# Substitutions in a minibinder against the acetolactate synthase small subunit

The surface covered by this binder combined a helical face, rich in small and nonpolar side chains, with the exposed edge of a neighbouring strand. It belonged to the small subunit of acetolactate synthase from Eubacteriales, or possibly one domain of that protein.

Target sequence: MQKHILSVMVQNNAGVLARVASLFGRRGFNIESLTVSATTNPSISRMSIIVTGDEATLEQIIKQLSKLEEALWVEQLWEDDSYCRELVFVKVLAETGDVRDSIRDVAEVYNANIVESNHNSIIVELTEVPSRIDAFLGVIANFEVVEMCRSGVTAMMK

Starting binder, 77 residues: GDDEFLDALEEFLERLAEVLENGEEPDWEEILDFLERFNEEQAWLAFAFIMAAIMMSNGENESISRESFERFWDRLR

Predicted complex (target, then binder):
């Protein structure tokens, strides 16, 4: 199923979340990640949600969310029409020169940064759209991944 | 999810909202007890929105993912 990015600007009270949770749960949508971000207005938070499900059901959820008094703005974002980014750090075992060279080649292809390199491991940082993060992790999985940290999405309409 | 779980989650989130608006600390034992009543997929939905409520109350910028929750859940069970 396709992933969708949903951005919801809500008044900063937890009561609205009961209704939001019900809307997603009753319609069988799978939430993959949820990011809460401050806005320039301390009374308003942004929720960035990655969901999977069919598009017709997502349109219904957007319509219902838009009816909530506390949901000030609701929109679906697309990687092409928005700035969206996730950050990932990956620590990879790299005990030989050949492995280290291969990791450097992968990092170069993805324009990722090697932020730490010691005798037995390399830490690679990548900030990209969710789909490119997924591709990067797919390639890096060929190495021995010791540790990985992936943020949720931060996104804004262009 | 079924209607019984979603009704319980709505009630839990409404009570949690009152606790947070009063400036009180969330009761983590109660949260864990609530999550354990349900299957993994239901518990993830509950956890995601419980954490969102806490993050909004604290003014925190945080994200949570299904993958992170599943690792946590496996360690509890």
């Amino acid at each position: 199923m396709q992933k969708h990015i949903l951005s919801v600007m809500v008044q900063n009270n937890a009561g609205v979340l009961a209704r939001v949770a019900s809307l997603f749960g009753r319609r069988g949508f799978n939430i993959e990640s949820l990011t809460v971000s401050a806005t320039t207005n301390p009374s308003i938070s942004r929720m960035s949600i990655i969901v999977t499900g069919d598009e017709a059901t997502l349109e219904q959820i957007i319509k219902q969310l838009s009816k909530l008094e506390e949901a000030l703005w609701v929109e679906q974002l697309w990687e092409d029409d928005s700035y969206c980014r996730e950050l990932v750090f990956v620590k990879v075992l790299a005990e030989t020169g050949d492995v280290r060279d291969s990791i450097r080649d992968v990092a170069e292809v993805y324009n990722a940064n090697i932020v730490e390199s010691n005798h037995n491991s390399i830490i690679v940082e990548l900030t990209e759209v969710p789909s490119r993060i997924d591709a990067f992790l797919g390639v890096i999985a060929n190495f021995e991944v010791v540790e990985m940290c992936r943020s949720g999405v931060t996104a804004m309409m262009k | 999810g079924d209607d019984e779980f979603l009704d319980a989650l709505e009630e839990f989130l409404e009570r949690l909202a009152e606790v947070l608006e009063n400036g009180e600390e969330p009761d983590w034992e109660e949260i864990l007890d609530f999550l354990e009543r349900f299957n993994e997929e239901q518990a993830w939905l509950a956890f995601a929105f419980i954490m969102a409520a806490i993050m909004m109350s604290n003014g925190e910028n945080e994200s949570i993912s299904r993958e992170s929750f599943e690792r946590f859940w496996d360690r509890l069970r």

The binder's first helix lay along the target from Ala14 to Arg26, its third helix faced target Leu17, Ala21 and Ile31, and a short binder strand paired with target Leu34 and Val36. Each round made one substitution in the parent, the best design up to that point. All structures and outcomes here reflect how a computer prediction saw the interface, and none was measured in a laboratory.

Round 1. Glu62Val changed a binder strand residue whose backbone hydrogen-bonded to that of target Val36. Predicted affinity was higher, and this design became the parent. Valine kept the pairing and added side-chain packing against Val36, although a few contacts elsewhere dropped away. Its branched, nonpolar side chain probably suited both the strand conformation and its greasy neighbour.

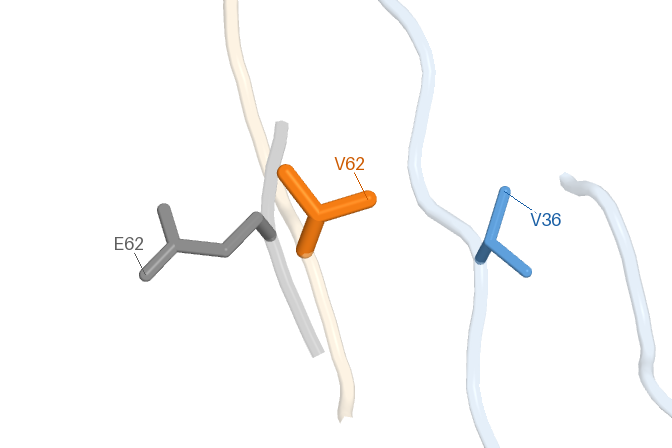
Glu62Val beside target Val36, with the old side chain in gray, the new one in orange and target residues in blue. Dashes in these pictures mark polar contacts in a single prediction; a bond that most other predictions lack is treated as absent in the text.

Round 2. Ile64Thr altered the strand residue that paired, backbone to backbone, with target Leu34. Predicted affinity was about the same, so the parent stayed. Threonine preserved the pairing and offered a further hydrogen bond to the Leu34 backbone, with no evident net benefit.

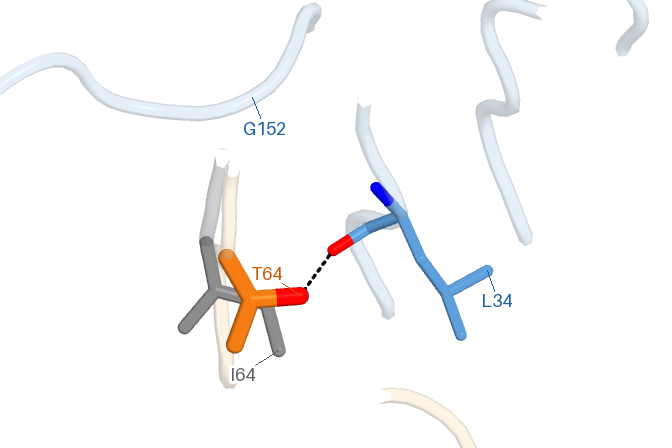
Ile64Thr with target Leu34 and Gly152.

Round 3. Ile64Pro replaced the same backbone partner of target Leu34. The result was a large predicted loss, and the variant was discarded. Proline only grazed target Ser33 and Leu34, and the hydrogen bonds from binder Val62 and Asn61 to target Val36 and Ala38 also disappeared. Lacking a backbone NH, proline probably broke the pairing and loosened the adjoining stretch.

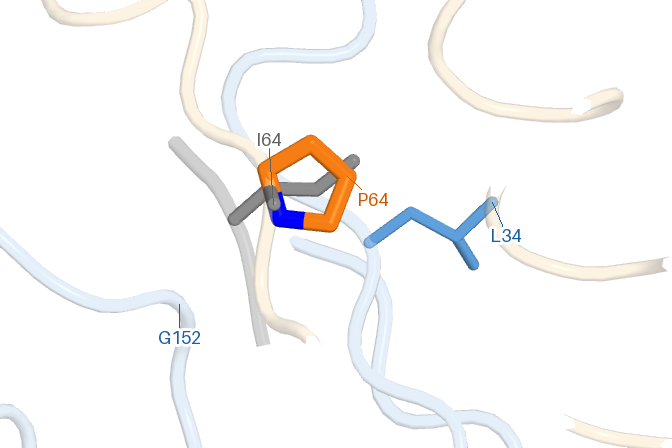
Ile64Pro with target Leu34 and Gly152.

Round 4. Val62Arg exchanged the valine that both paired with and packed against target Val36. Predicted affinity was lower, and valine was retained. Arginine held the backbone bond but lost the packing. Like the original glutamate, this long, charged side chain seemed a poorer match for Val36 than a compact nonpolar one.

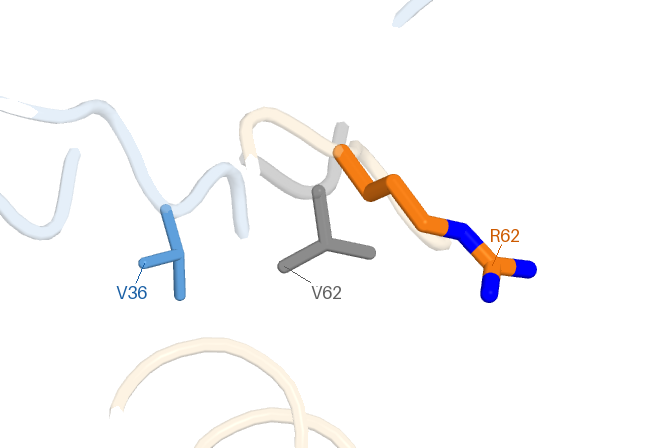
Val62Arg beside target Val36.

Round 5. Leu6Phe changed a first-helix residue resting on target Gly25 and Arg26. A predicted loss followed, leaving the parent in place. Phenylalanine packed against Gly25 alone, which suggested that the rigid ring could not settle against Arg26 as leucine had.

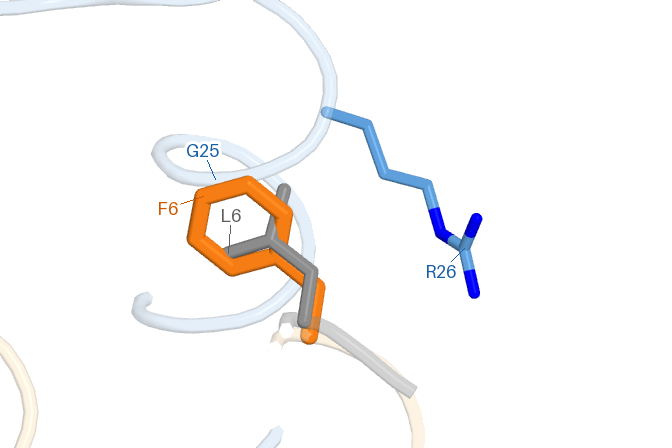
Leu6Phe with target Gly25 and Arg26.

Round 6. Ser65Thr added a methyl group to a binder strand residue that touched target Arg150 and hydrogen-bonded to its backbone. Predicted affinity held roughly steady, and serine stayed. Threonine leaned on target Ser33 and Ser151 instead, perhaps trading one set of contacts for another of similar worth.

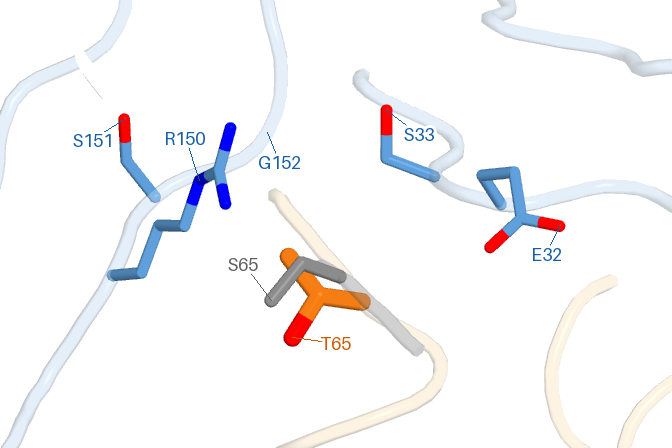
Ser65Thr among target Glu32, Ser33, Arg150, Ser151 and Gly152.

Round 7. Ile64Tyr put an aromatic residue at the position paired with target Leu34. There was no clear predicted change, and the parent was kept. The backbone bond survived. Taken with the threonine and proline results, this implied that the main chain mattered more here than the size of the side chain.

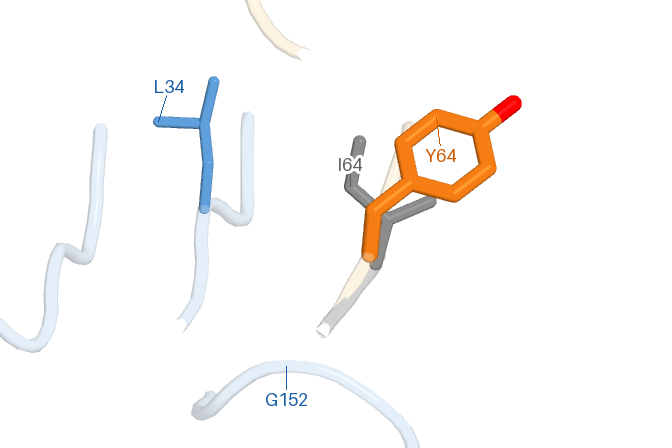
Ile64Tyr with target Leu34 and Gly152.

Round 8. Ala52Pro replaced a third-helix residue in only faint contact with target Leu17, Leu34 and Val36. Predicted affinity fell, and the substitution was dropped. Proline did pack against Leu34 and Val36, so the contacts did not explain the loss. Strain from placing proline within a helix was a plausible cause.

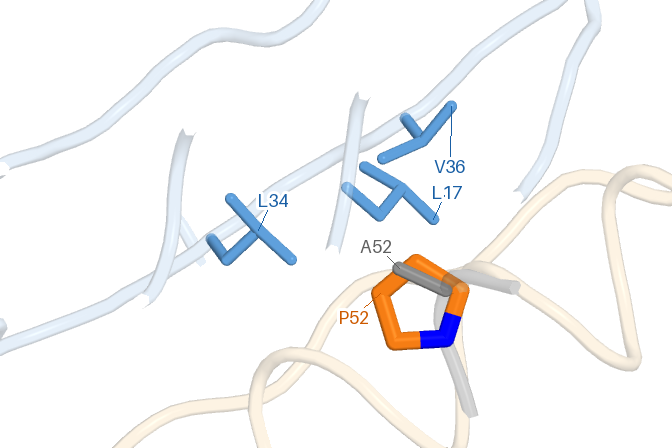
Ala52Pro facing target Leu17, Leu34 and Val36.

Round 9. Phe49Gln exchanged the third-helix ring that sat among target Leu17, Val20, Ala21 and Ile31. Predicted affinity was far lower, and phenylalanine remained. The binder could no longer be placed with confidence, so no new contacts could be read. A polar amide was probably a poor replacement for the ring in such a hydrophobic patch.

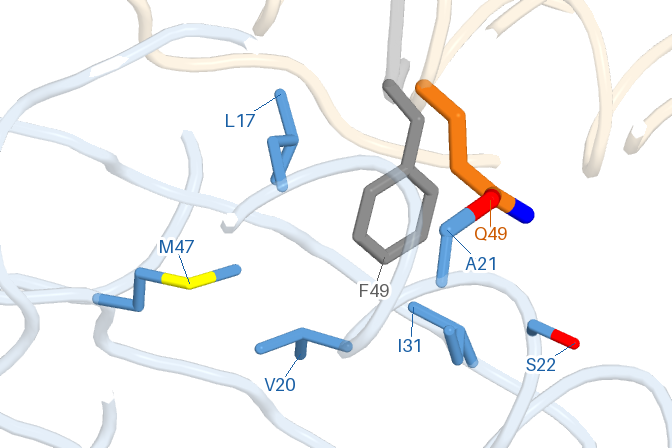
Phe49Gln with target Leu17, Val20, Ala21, Ser22, Ile31 and Met47.

Round 10. Glu60Arg reversed the charge of a binder loop residue that scarcely reached target Val36. The prediction was essentially unchanged, and the parent stood. Arginine was just as remote, presumably leaving either charge with little to act on.

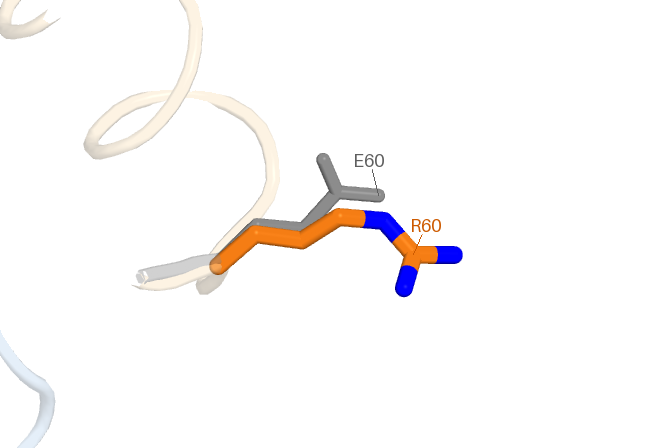
Glu60Arg, with no target residue near enough to be drawn.

Round 11. Arg66Lys altered a fourth-helix residue that hydrogen-bonded to the backbone of target Ile31 and met Glu32 through backbone pairing, packing and a salt bridge. Predicted affinity remained similar, and arginine was kept. Lysine retained the pairing and packing but lost the salt bridge and the Ile31 bond, which apparently contributed little.

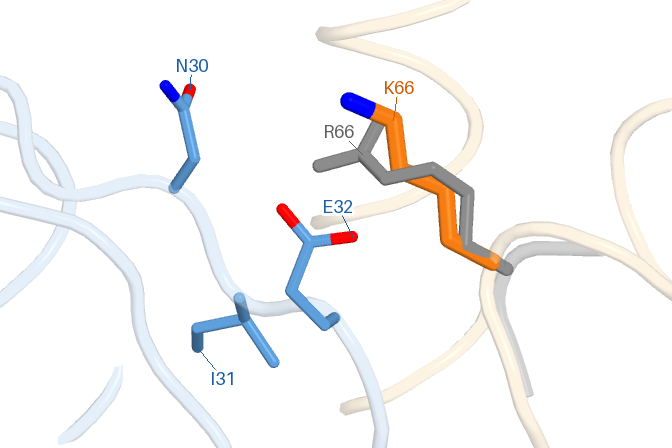
Arg66Lys near target Asn30, Ile31 and Glu32.

Round 12. Asn61Ser shortened a binder loop residue that touched target Ser37 and hydrogen-bonded to the backbone of Ala38. Neither a predicted gain nor a loss emerged, so the parent continued. Serine kept only the Ser37 contact. The missing bond may have been worth little because water can satisfy such groups at an interface's rim.

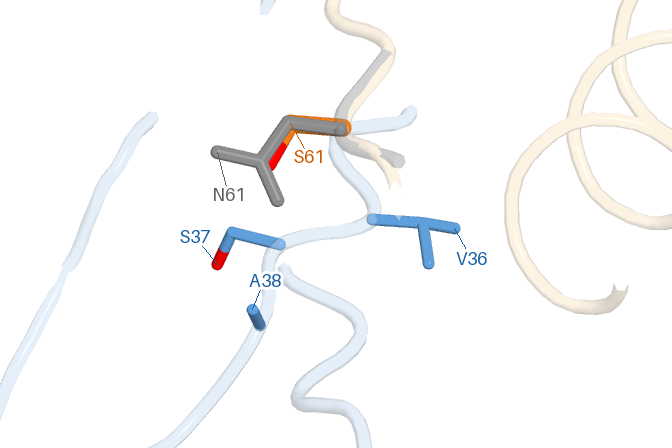
Asn61Ser beside target Val36, Ser37 and Ala38.

Round 13. Arg66Asn removed the positive charge from the residue contacting target Ile31 and Glu32. Predicted affinity again matched that of the parent, which was retained. Like lysine, asparagine preserved backbone pairing and packing with Glu32, strengthening the inference that the salt bridge was dispensable.

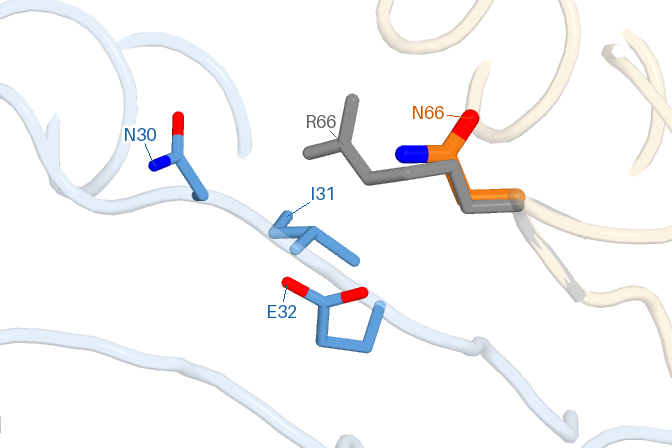
Arg66Asn near target Asn30, Ile31 and Glu32.

Round 14. Arg71Thr changed a fourth-helix residue lying against target Met148. Predicted affinity showed no real shift, and the variant was not adopted. The shorter threonine hardly reached Met148, suggesting that this outlying contact carried little weight.

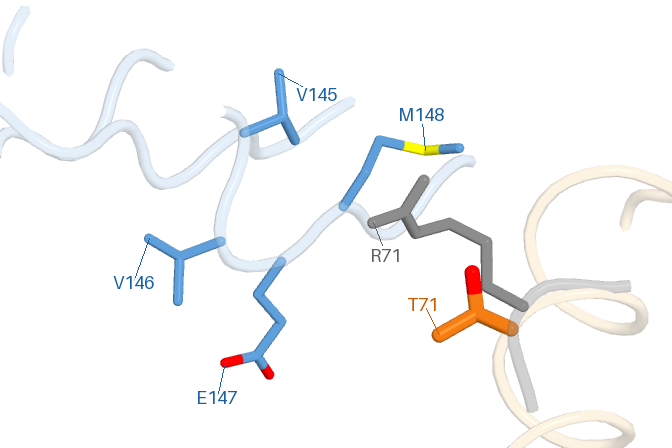
Arg71Thr with target Val145, Val146, Glu147 and Met148.

Round 15. Glu14Asn neutralized a first-helix residue that just brushed target Ala18. The predicted outcome was level with the parent, so glutamate stayed. Asparagine came only lightly against target Gly15 and Ala18, and neither side chain appeared engaged enough to matter.

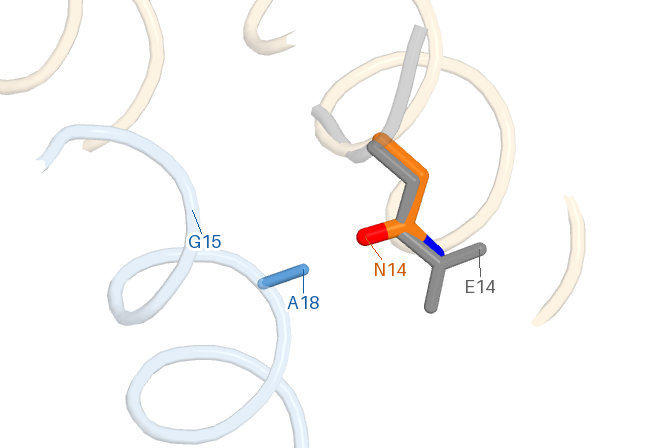
Glu14Asn near target Gly15 and Ala18.

Round 16. Leu45Phe enlarged a third-helix residue that packed against target Ile31. This brought a predicted gain, and the design became the new parent. The ring kept Ile31 and extended to target Ala21, Phe24 and Gly25. The small alanine and glycine probably left room for a broad side chain to cover nonpolar surface that leucine had missed.

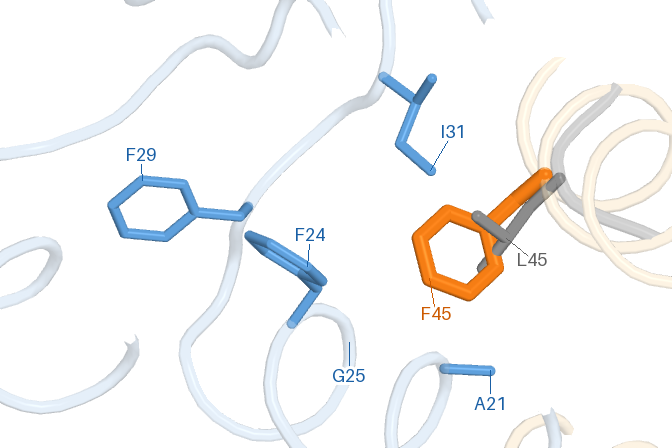
Leu45Phe among target Ala21, Phe24, Gly25, Phe29 and Ile31.

Round 17. Phe49Lys placed a charge where the ring contacted target Leu17, Val20, Ala21 and Ile31. The predicted loss was large, and the variant was set aside. As with glutamine, no reliable binding arrangement emerged. Losing the ring and pushing a charge into a nonpolar patch were both likely to be costly.

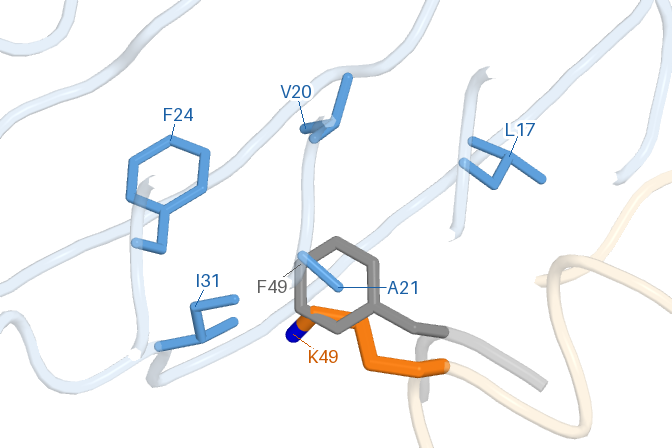
Phe49Lys with target Leu17, Val20, Ala21, Phe24 and Ile31.

Round 18. Ser65Asn replaced the serine that touched target Arg150 and bonded to its backbone. Predicted affinity was little changed, and the parent was kept. Asparagine lost the hydrogen bond but packed against target Ser33 and Arg150. As with threonine, a modest polar side chain seemed able to find an alternative fit.

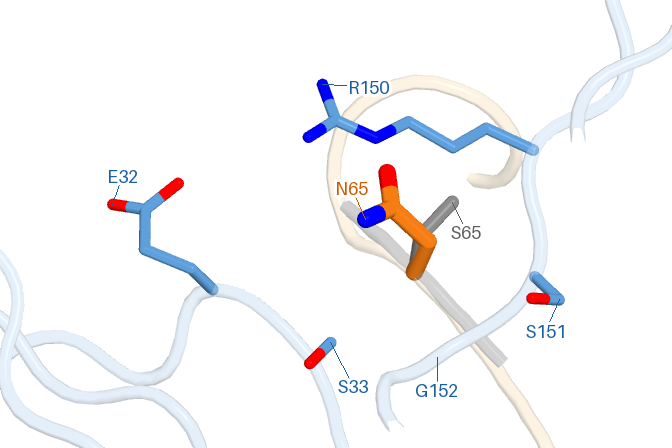
Ser65Asn among target Glu32, Ser33, Arg150, Ser151 and Gly152.

The best design overall carried Glu62Val + Leu45Phe. Its predicted affinity was far higher than that of the starting binder, and its interface was modelled with confidence.

Final binder: GDDEFLDALEEFLERLAEVLENGEEPDWEEILDFLERFNEEQAWFAFAFIMAAIMMSNGENVSISRESFERFWDRLR

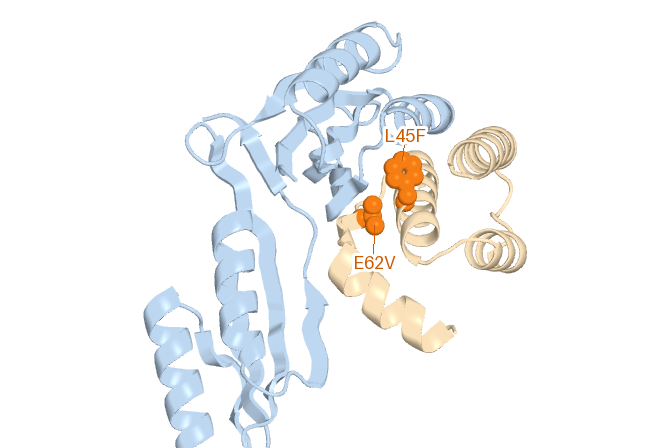
The whole final complex, with the target in pale blue, the binder in pale orange and side chains that differ from the start as orange spheres.

For this target, the predictions favored nonpolar coverage of the helical face. Binder Phe49 appeared to anchor it at target Leu17, Val20, Ala21 and Ile31, and polar or charged replacements there were best avoided. An aromatic ring at binder position 45 extended the coverage to target Phe24 and Gly25, whereas position 6 did better with leucine than with phenylalanine. Binder Trp44 and Met56, and the acidic Asp3, Asp7 and Glu10 around target Arg26, also made contacts but were never varied.

Along the target's strand edge, the predictions favored unbroken backbone pairing with Glu32, Leu34 and Val36. Binder position 62 preferred compact, nonpolar valine to a long charged residue, while position 64 accepted varied side chains provided its backbone could still pair. Proline was unfavorable both there and at helical position 52. Binder positions 14, 60, 61, 65, 66 and 71 tolerated the polar replacements tried, none of which raised predicted affinity.